Researcher: The surface this nanobody covers is a helix face with neighbouring strand and loop residues, on ribosomal protein uL30 from Bacillota.

The target is MPTKKKSGSEALKITLVKSLIGRHKDHIATANSLGLRKIGDSTTQPKNEATVGKINKISYLIKIEQ

The starting binder is QVQLVESGGGLVQAGGSLRLACIASGRTSSLKLMAWFRQAPGKEREFVAAIVLIVDYPYYGESVKGRFTISRDNAKNTVYLQMNRLKPEDTAVYFCAAQLRAVKDYSSTSNVDFWGQGTQVTVSS

Predicted starting complex, target first:
Amino acid sequence: MPTKKKSGSEALKITLVKSLIGRHKDHIATANSLGLRKIGDSTTQPKNEATVGKINKISYLIKIEQ
Amino acid sequence: QVQLVESGGGLVQAGGSLRLACIASGRTSSLKLMAWFRQAPGKEREFVAAIVLIVDYPYYGESVKGRFTISRDNAKNTVYLQMNRLKPEDTAVYFCAAQLRAVKDYSSTSNVDFWGQGTQVTVSS
Repeated sequence: MPTKKKSGSEALKITLVKSLIGRHKDHIATANSLGLRKIGDSTTQPKNEATVGKINKISYLIKIEQ
Repeated sequence: QVQLVESGGGLVQAGGSLRLACIASGRTSSLKLMAWFRQAPGKEREFVAAIVLIVDYPYYGESVKGRFTISRDNAKNTVYLQMNRLKPEDTAVYFCAAQLRAVKDYSSTSNVDFWGQGTQVTVSS
């Protein structure tokens, strides 16, 4: 039997949808740690506790796809 | 502004299973985390499990890891707690909880913005 695993199990696609200009330094640093700097920047991150903590902090700035 | 209604409690023999549900209504779009706590007579409320709503990421208390599973039905604004291999020590009133902010200390009652009225779970030997 095939054992492929794919749909949304271990990764999150995160896209910056609001500008970082003028935001709290901690939120800017959090976005930058994910590789997000300009509106439209996108990253794929593992779905783990570290990533969840980051997106919780900046959830108002990003769009998430699983 | 947010109302939480629990269901699914009852009496079950040790080793059995129950599935609790919590239906959230009102201004639910602002919620960041939903959780289950429990309280046995004469004790403080104890964290059981939480789910971070933006990505459905679960957390569990040590006493329930491997036995309980928290999950969500996005279409129904419903959070479930599947409780397997129940023990008499699991006997308690189980409360649904919700938070407007996803804080690191999701095991603390001080961060809960909304509580349900609770559902009784009784595990007999």

How should I read the results?

Modeller: All structures and outcomes are computed, not measured. Numbering runs sequentially along each chain, without an antibody scheme. Each variant is built on and compared with the incumbent, the best design so far.

Researcher: What does Tyr57Asn do in the binder's CDR2?

Modeller: Tyr57 lies against the target's Lys47, Asn48, Glu49 and Val52. The change is predicted to destabilize the complex greatly, leaving no reliable pose. A small amide probably cannot cover the surface that the ring spans.

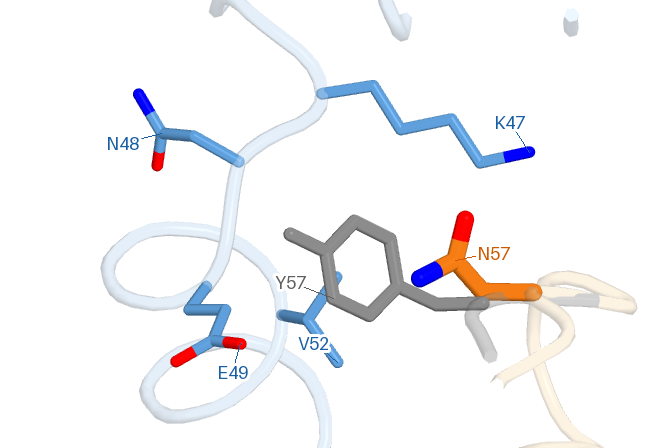
Tyr57Asn beside target Lys47, Asn48, Glu49 and Val52, with the old side chain gray, the new one orange and target residues blue. Throughout, dashed lines are the polar contacts of just the one model drawn; only those that persist from model to model count as bonds in the text.

Researcher: And Val103Ser/Thr109Pro in CDR3?

Modeller: Neither original residue touches the target consistently. Predicted affinity is about the same. Their replacements also make no steady contact, and the starting design stays.

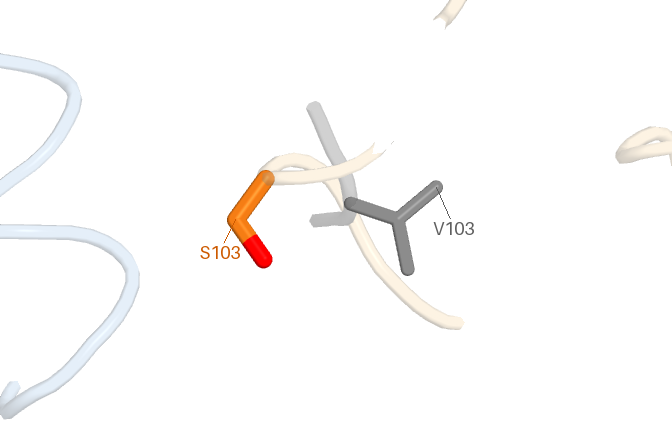
Val103Ser, with no target residue near enough to draw.

Researcher: What about Val55Gln in CDR2?

Modeller: Val55 nestles among the target's Leu12, Lys47, Val52 and Ile64, and its backbone hydrogen-bonds to Lys47. The variant is predicted to bind far worse and cannot be placed with confidence. A longer, polar side chain likely suits this largely hydrophobic patch poorly.

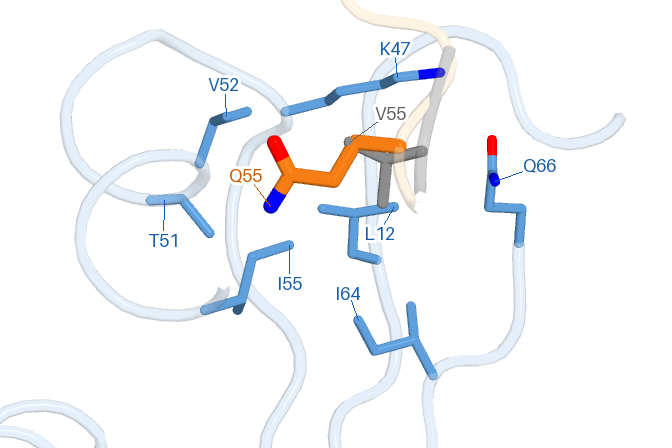
Val55Gln laid onto the earlier pose, with target residues including Leu12, Lys47, Val52 and Ile64.

Researcher: How does Tyr57Thr fare?

Modeller: It replaces the ring spanning target Lys47 to Glu49 and Val52, and is computed to be highly unfavorable. The binding pose becomes uncertain. Threonine keeps a hydroxyl but presumably lacks the necessary reach and breadth.

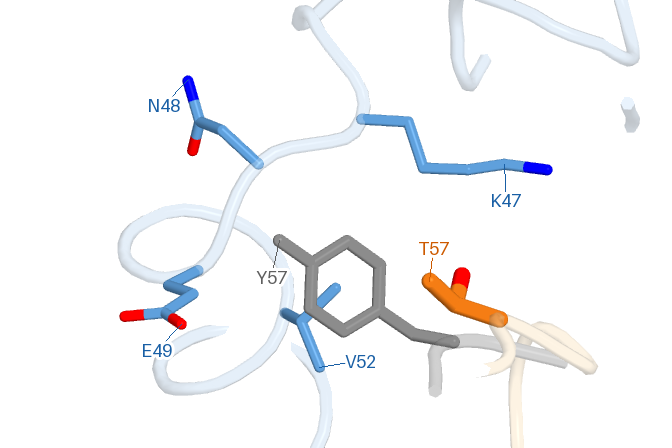
Tyr57Thr with target Lys47, Asn48, Glu49 and Val52.

Researcher: And Asp56Arg/Tyr57Ser?

Modeller: The binder's Asp56 only grazes target Lys47, while Tyr57 makes its broad contact. The pair is expected to hurt badly, and no dependable pose emerges. Losing the ring could be enough, so arginine cannot be judged separately.

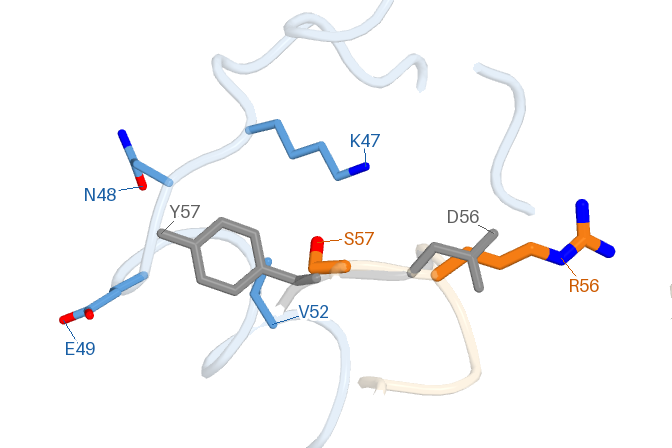
Asp56Arg/Tyr57Ser near target Lys47, Asn48, Glu49 and Val52.

Researcher: What happens with Lys32Gln/Asp56Ser?

Modeller: Lys32, in CDR1, brushes the target's Ser59, and Asp56 brushes its Lys47. This variant is predicted to bind better and becomes the incumbent. Gln32 hydrogen-bonds to target Ser59 and the backbone of Asn56. Ser56 still grazes Lys47, while the binder's Val55 loses its packing there. Glutamine's amide, which both donates and accepts hydrogen bonds, may suit this polar spot, but this variant cannot divide the credit.

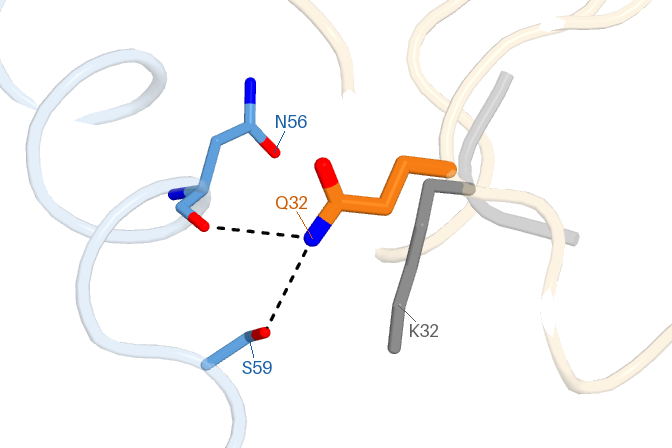
Lys32Gln with target Asn56 and Ser59.

Researcher: What does Gln32Arg do?

Modeller: Gln32 holds those two hydrogen bonds to the target helix. With arginine, predicted affinity is lower and the pose is unresolved. The long, charged side chain probably cannot reproduce the amide's geometry, so glutamine stays.

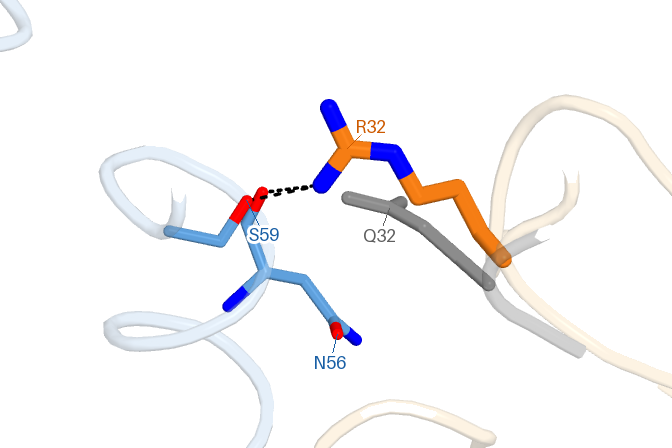
Gln32Arg with target Asn56 and Ser59.

Researcher: And Tyr59Lys in CDR2?

Modeller: Tyr59 rests against the target's Glu49. The change is computed to be roughly neutral. Lysine forms a salt bridge with Glu49. Elsewhere, binder Val55 regains its packing against Lys47, and Gln32 settles against Asn56 but loses its bond to Ser59. These gains and losses may cancel, and tyrosine stays.

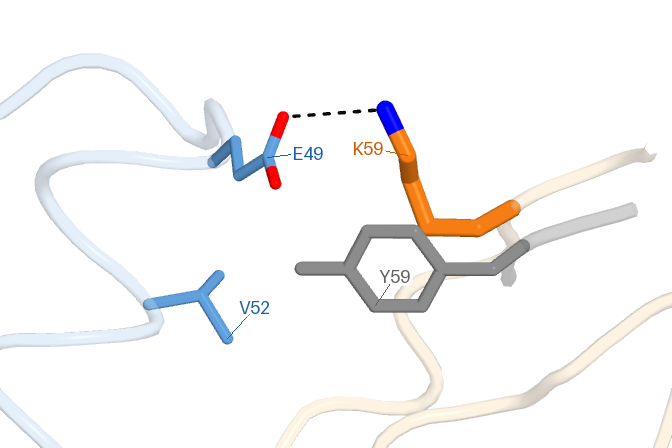
Tyr59Lys with target Glu49 and Val52.

Researcher: What about Val103Pro?

Modeller: Val103 has no lasting contact with the target. Proline is predicted to stabilize the complex and is carried forward. It makes no steady contact either, and binder Ile54 loses its contact with target Ile55, so contacts do not explain the gain. Proline might stiffen CDR3 in a useful shape.

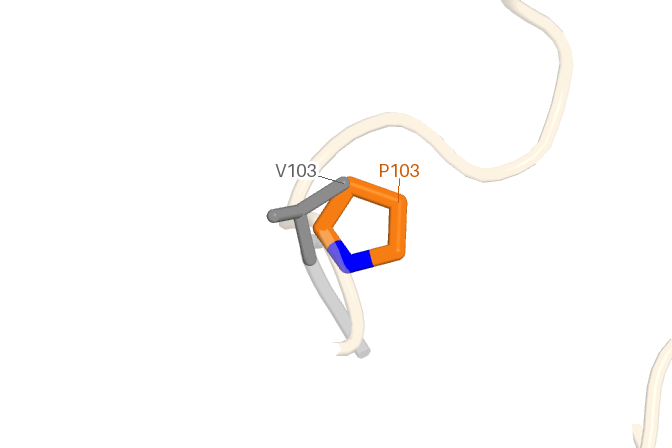
Val103Pro, with no target residue close enough to show.

Researcher: How does Ile54Phe fare in CDR2?

Modeller: Ile54 sits against the target's Ile64, on a strand. The variant is predicted to bind much worse, with no trustworthy placement. Phenylalanine is also hydrophobic, so its larger, flat shape is the likely problem.

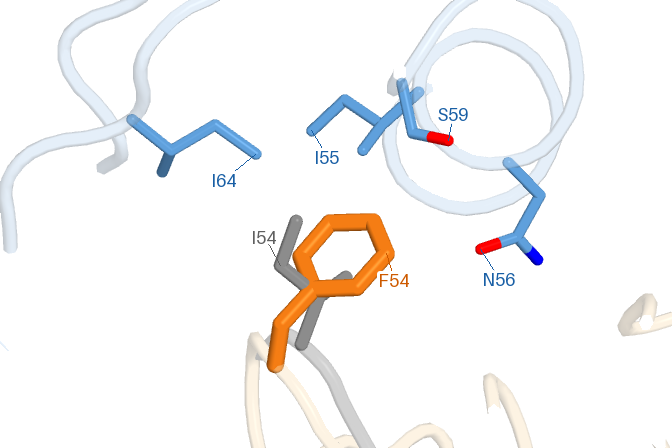
Ile54Phe with target Ile55, Asn56, Ser59 and Ile64.

Researcher: And Ser56Thr/Tyr57Val?

Modeller: Ser56 skims target Lys47. Tyr57 covers its usual patch and now also hydrogen-bonds to the backbone of Glu49. Predicted affinity is far lower, and the pose is uncertain. Valine probably covers too little, like the other small replacements, though threonine may contribute.

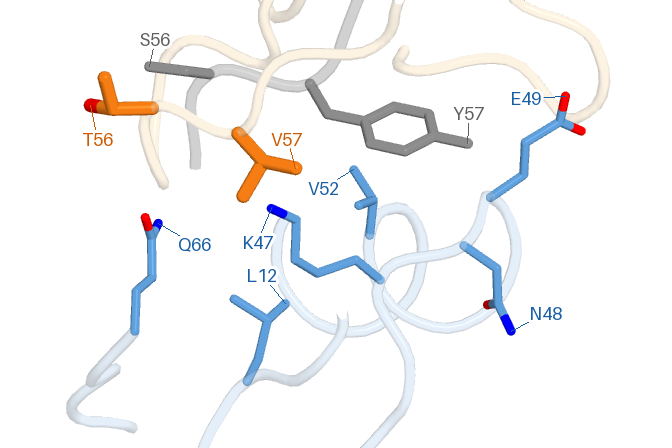
Ser56Thr/Tyr57Val with target residues including Lys47, Asn48, Glu49 and Val52.

Researcher: What about Ile54Thr/Tyr59Glu?

Modeller: Ile54 contacts target Ile64, and Tyr59 contacts Glu49. Together the changes are predicted to destabilize the complex severely, and no convincing pose remains. Threonine offers less hydrophobic surface, and glutamate could repel Glu49. Either or both may be responsible.

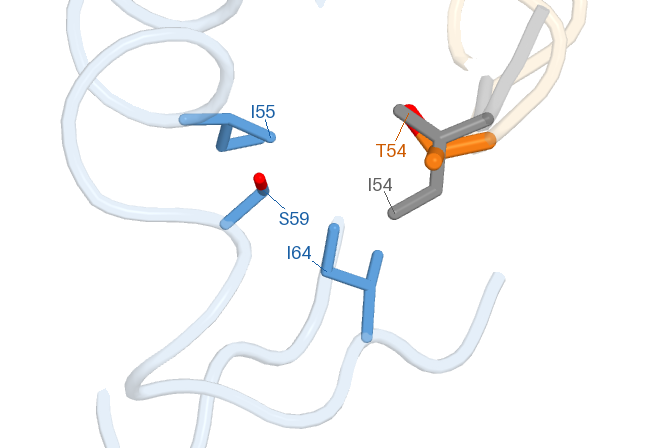
Ile54Thr with target Ile55, Ser59 and Ile64.

Researcher: What does Leu33Ile do in CDR1?

Modeller: Leu33 makes no consistent target contact. The change is expected to help and joins the incumbent. Isoleucine makes none either, so any explanation is speculative. Its branching near the backbone might steady the loop beside Gln32.

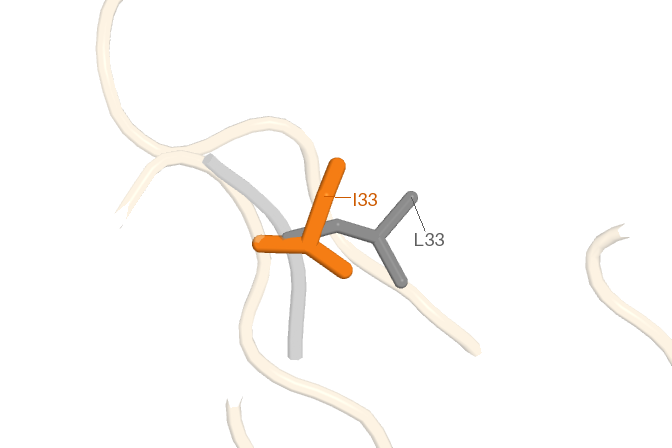
Leu33Ile, with no target residue within drawing range.

Researcher: And Val55Thr/Tyr59Phe?

Modeller: Val55 touches target Leu12, Val52 and Ile64 and keeps its backbone bond to Lys47, while Tyr59 lies against Glu49. The pair is computed to be strongly unfavorable, without a reliable pose. A hydroxyl in the hydrophobic patch is a plausible cause, echoing Val55Gln, but losing tyrosine's hydroxyl could matter too.

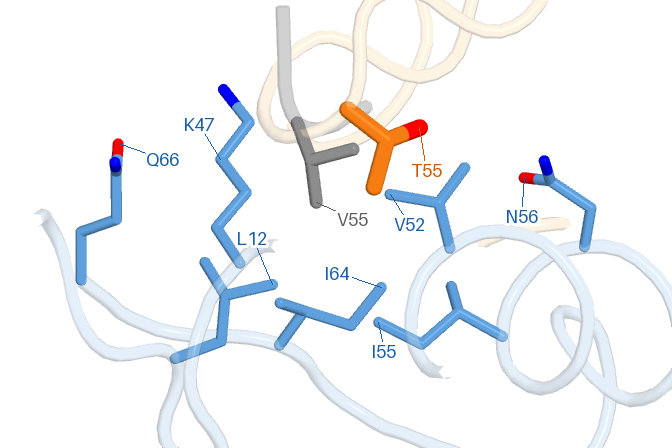
Val55Thr with target residues including Leu12, Lys47, Val52 and Ile64.

Researcher: How about Ala102Thr in CDR3?

Modeller: Ala102 lies against the target's Asn56. The variant is predicted to bind far worse. Threonine keeps that contact and adds a hydrogen bond to Asn56, but binder Gln32 loses its bond to Ser59. That loss also occurs with Tyr59Lys, which is predicted to be neutral, so it may not be the whole cause. The extra bulk possibly disturbs the fit against the helix.

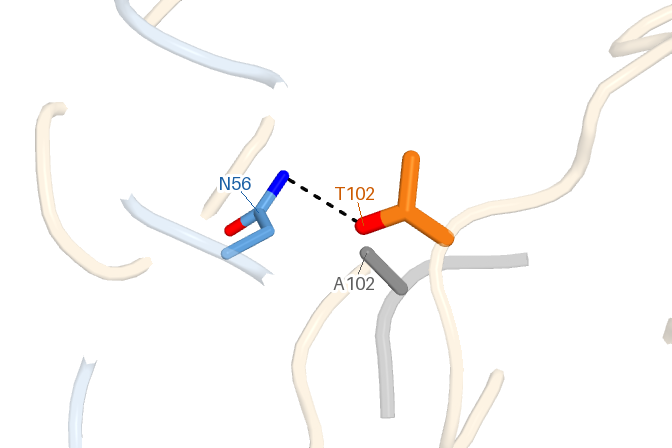
Ala102Thr with target Asn56.

Researcher: And Gln99Arg, also in CDR3?

Modeller: Gln99 has no steady partner on the target. Predicted affinity is essentially unchanged. Arginine finds no partner either, and the incumbent stands.

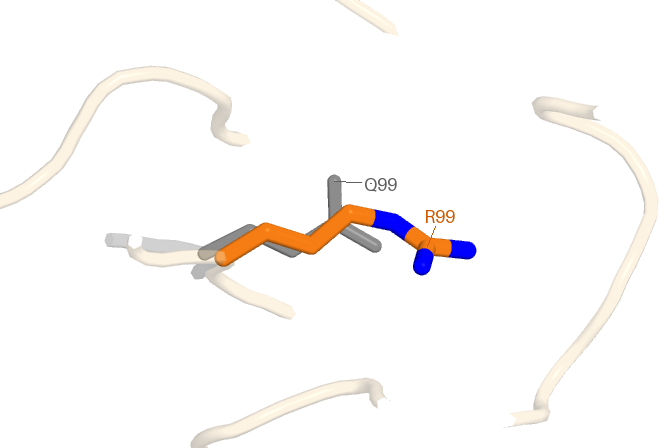
Gln99Arg, with no target residue near enough to appear.

Researcher: What does Gln32Lys do?

Modeller: Gln32 bonds to target Ser59 and the backbone of Asn56. Restoring lysine is expected to hurt greatly. It bonds to Ser59 but not to Asn56. This isolates glutamine's value in the incumbent and suggests that the backbone bond, or the absence of positive charge, matters.

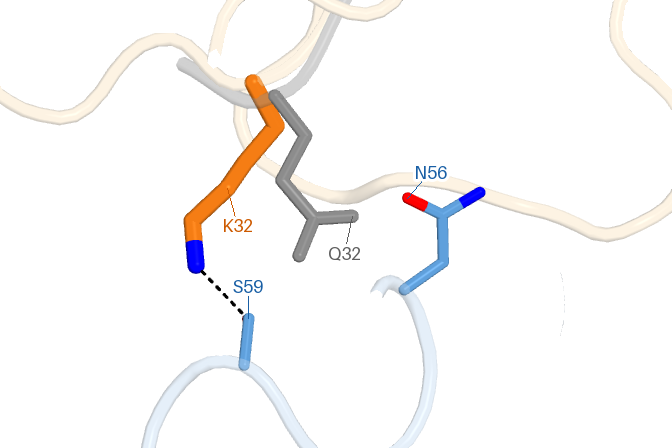
Gln32Lys with target Asn56 and Ser59.

Researcher: And Gln32Lys/Gln99Leu?

Modeller: Gln32 makes the same two bonds, and Gln99 has no regular target contact. The variant is predicted to bind worse. Lys32 only brushes Ser59, and Leu99 makes no steady contact. Losing the amide again seems the likely cause, though contacts do not explain why the penalty is smaller than for Gln32Lys alone.

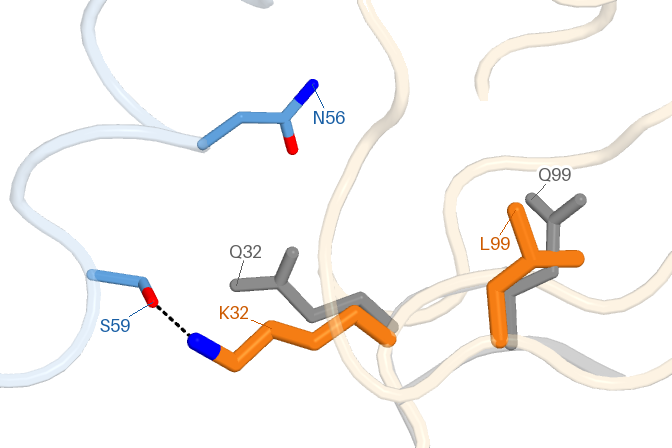
Gln32Lys/Gln99Leu, with target Asn56 and Ser59.

Researcher: Which design is best overall?

Modeller: The one carrying Lys32Gln/Leu33Ile/Asp56Ser/Val103Pro. It is predicted to bind far better than the start, with moderate confidence in its interface.

Its sequence is QVQLVESGGGLVQAGGSLRLACIASGRTSSLQIMAWFRQAPGKEREFVAAIVLIVSYPYYGESVKGRFTISRDNAKNTVYLQMNRLKPEDTAVYFCAAQLRAPKDYSSTSNVDFWGQGTQVTVSS

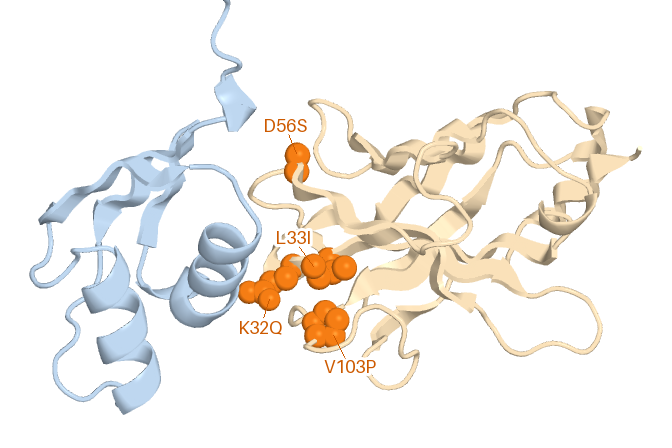
The final complex, with the target pale blue, the binder pale orange and side chains that differ from the start as orange spheres.

Researcher: What does this target want from a binder?

Modeller: The predictions favor a closely fitting, hydrophobic CDR2. Binder Ile54 and Val55 supply branched, nonpolar side chains for the patch formed by target Leu12, Val52 and Ile64, and their backbones bond to target Gln66 and Lys47, respectively. The binder's own Val52, never varied, meets target Val52. Tyr57 supplies a broad ring over target Lys47 to Glu49, while binder position 59 accepts tyrosine or lysine beside Glu49.

Against the target's Asn56 and Ser59, the predictions favor a neutral amide at binder position 32 and a small alanine at 102. Ile33 and Pro103 are expected to help without steady contact. In the binder, they argue against small residues at 57, polar ones at 55, phenylalanine at 54, positive charge at 32 and threonine at 102. An added hydrogen bond or salt bridge does not by itself raise predicted affinity.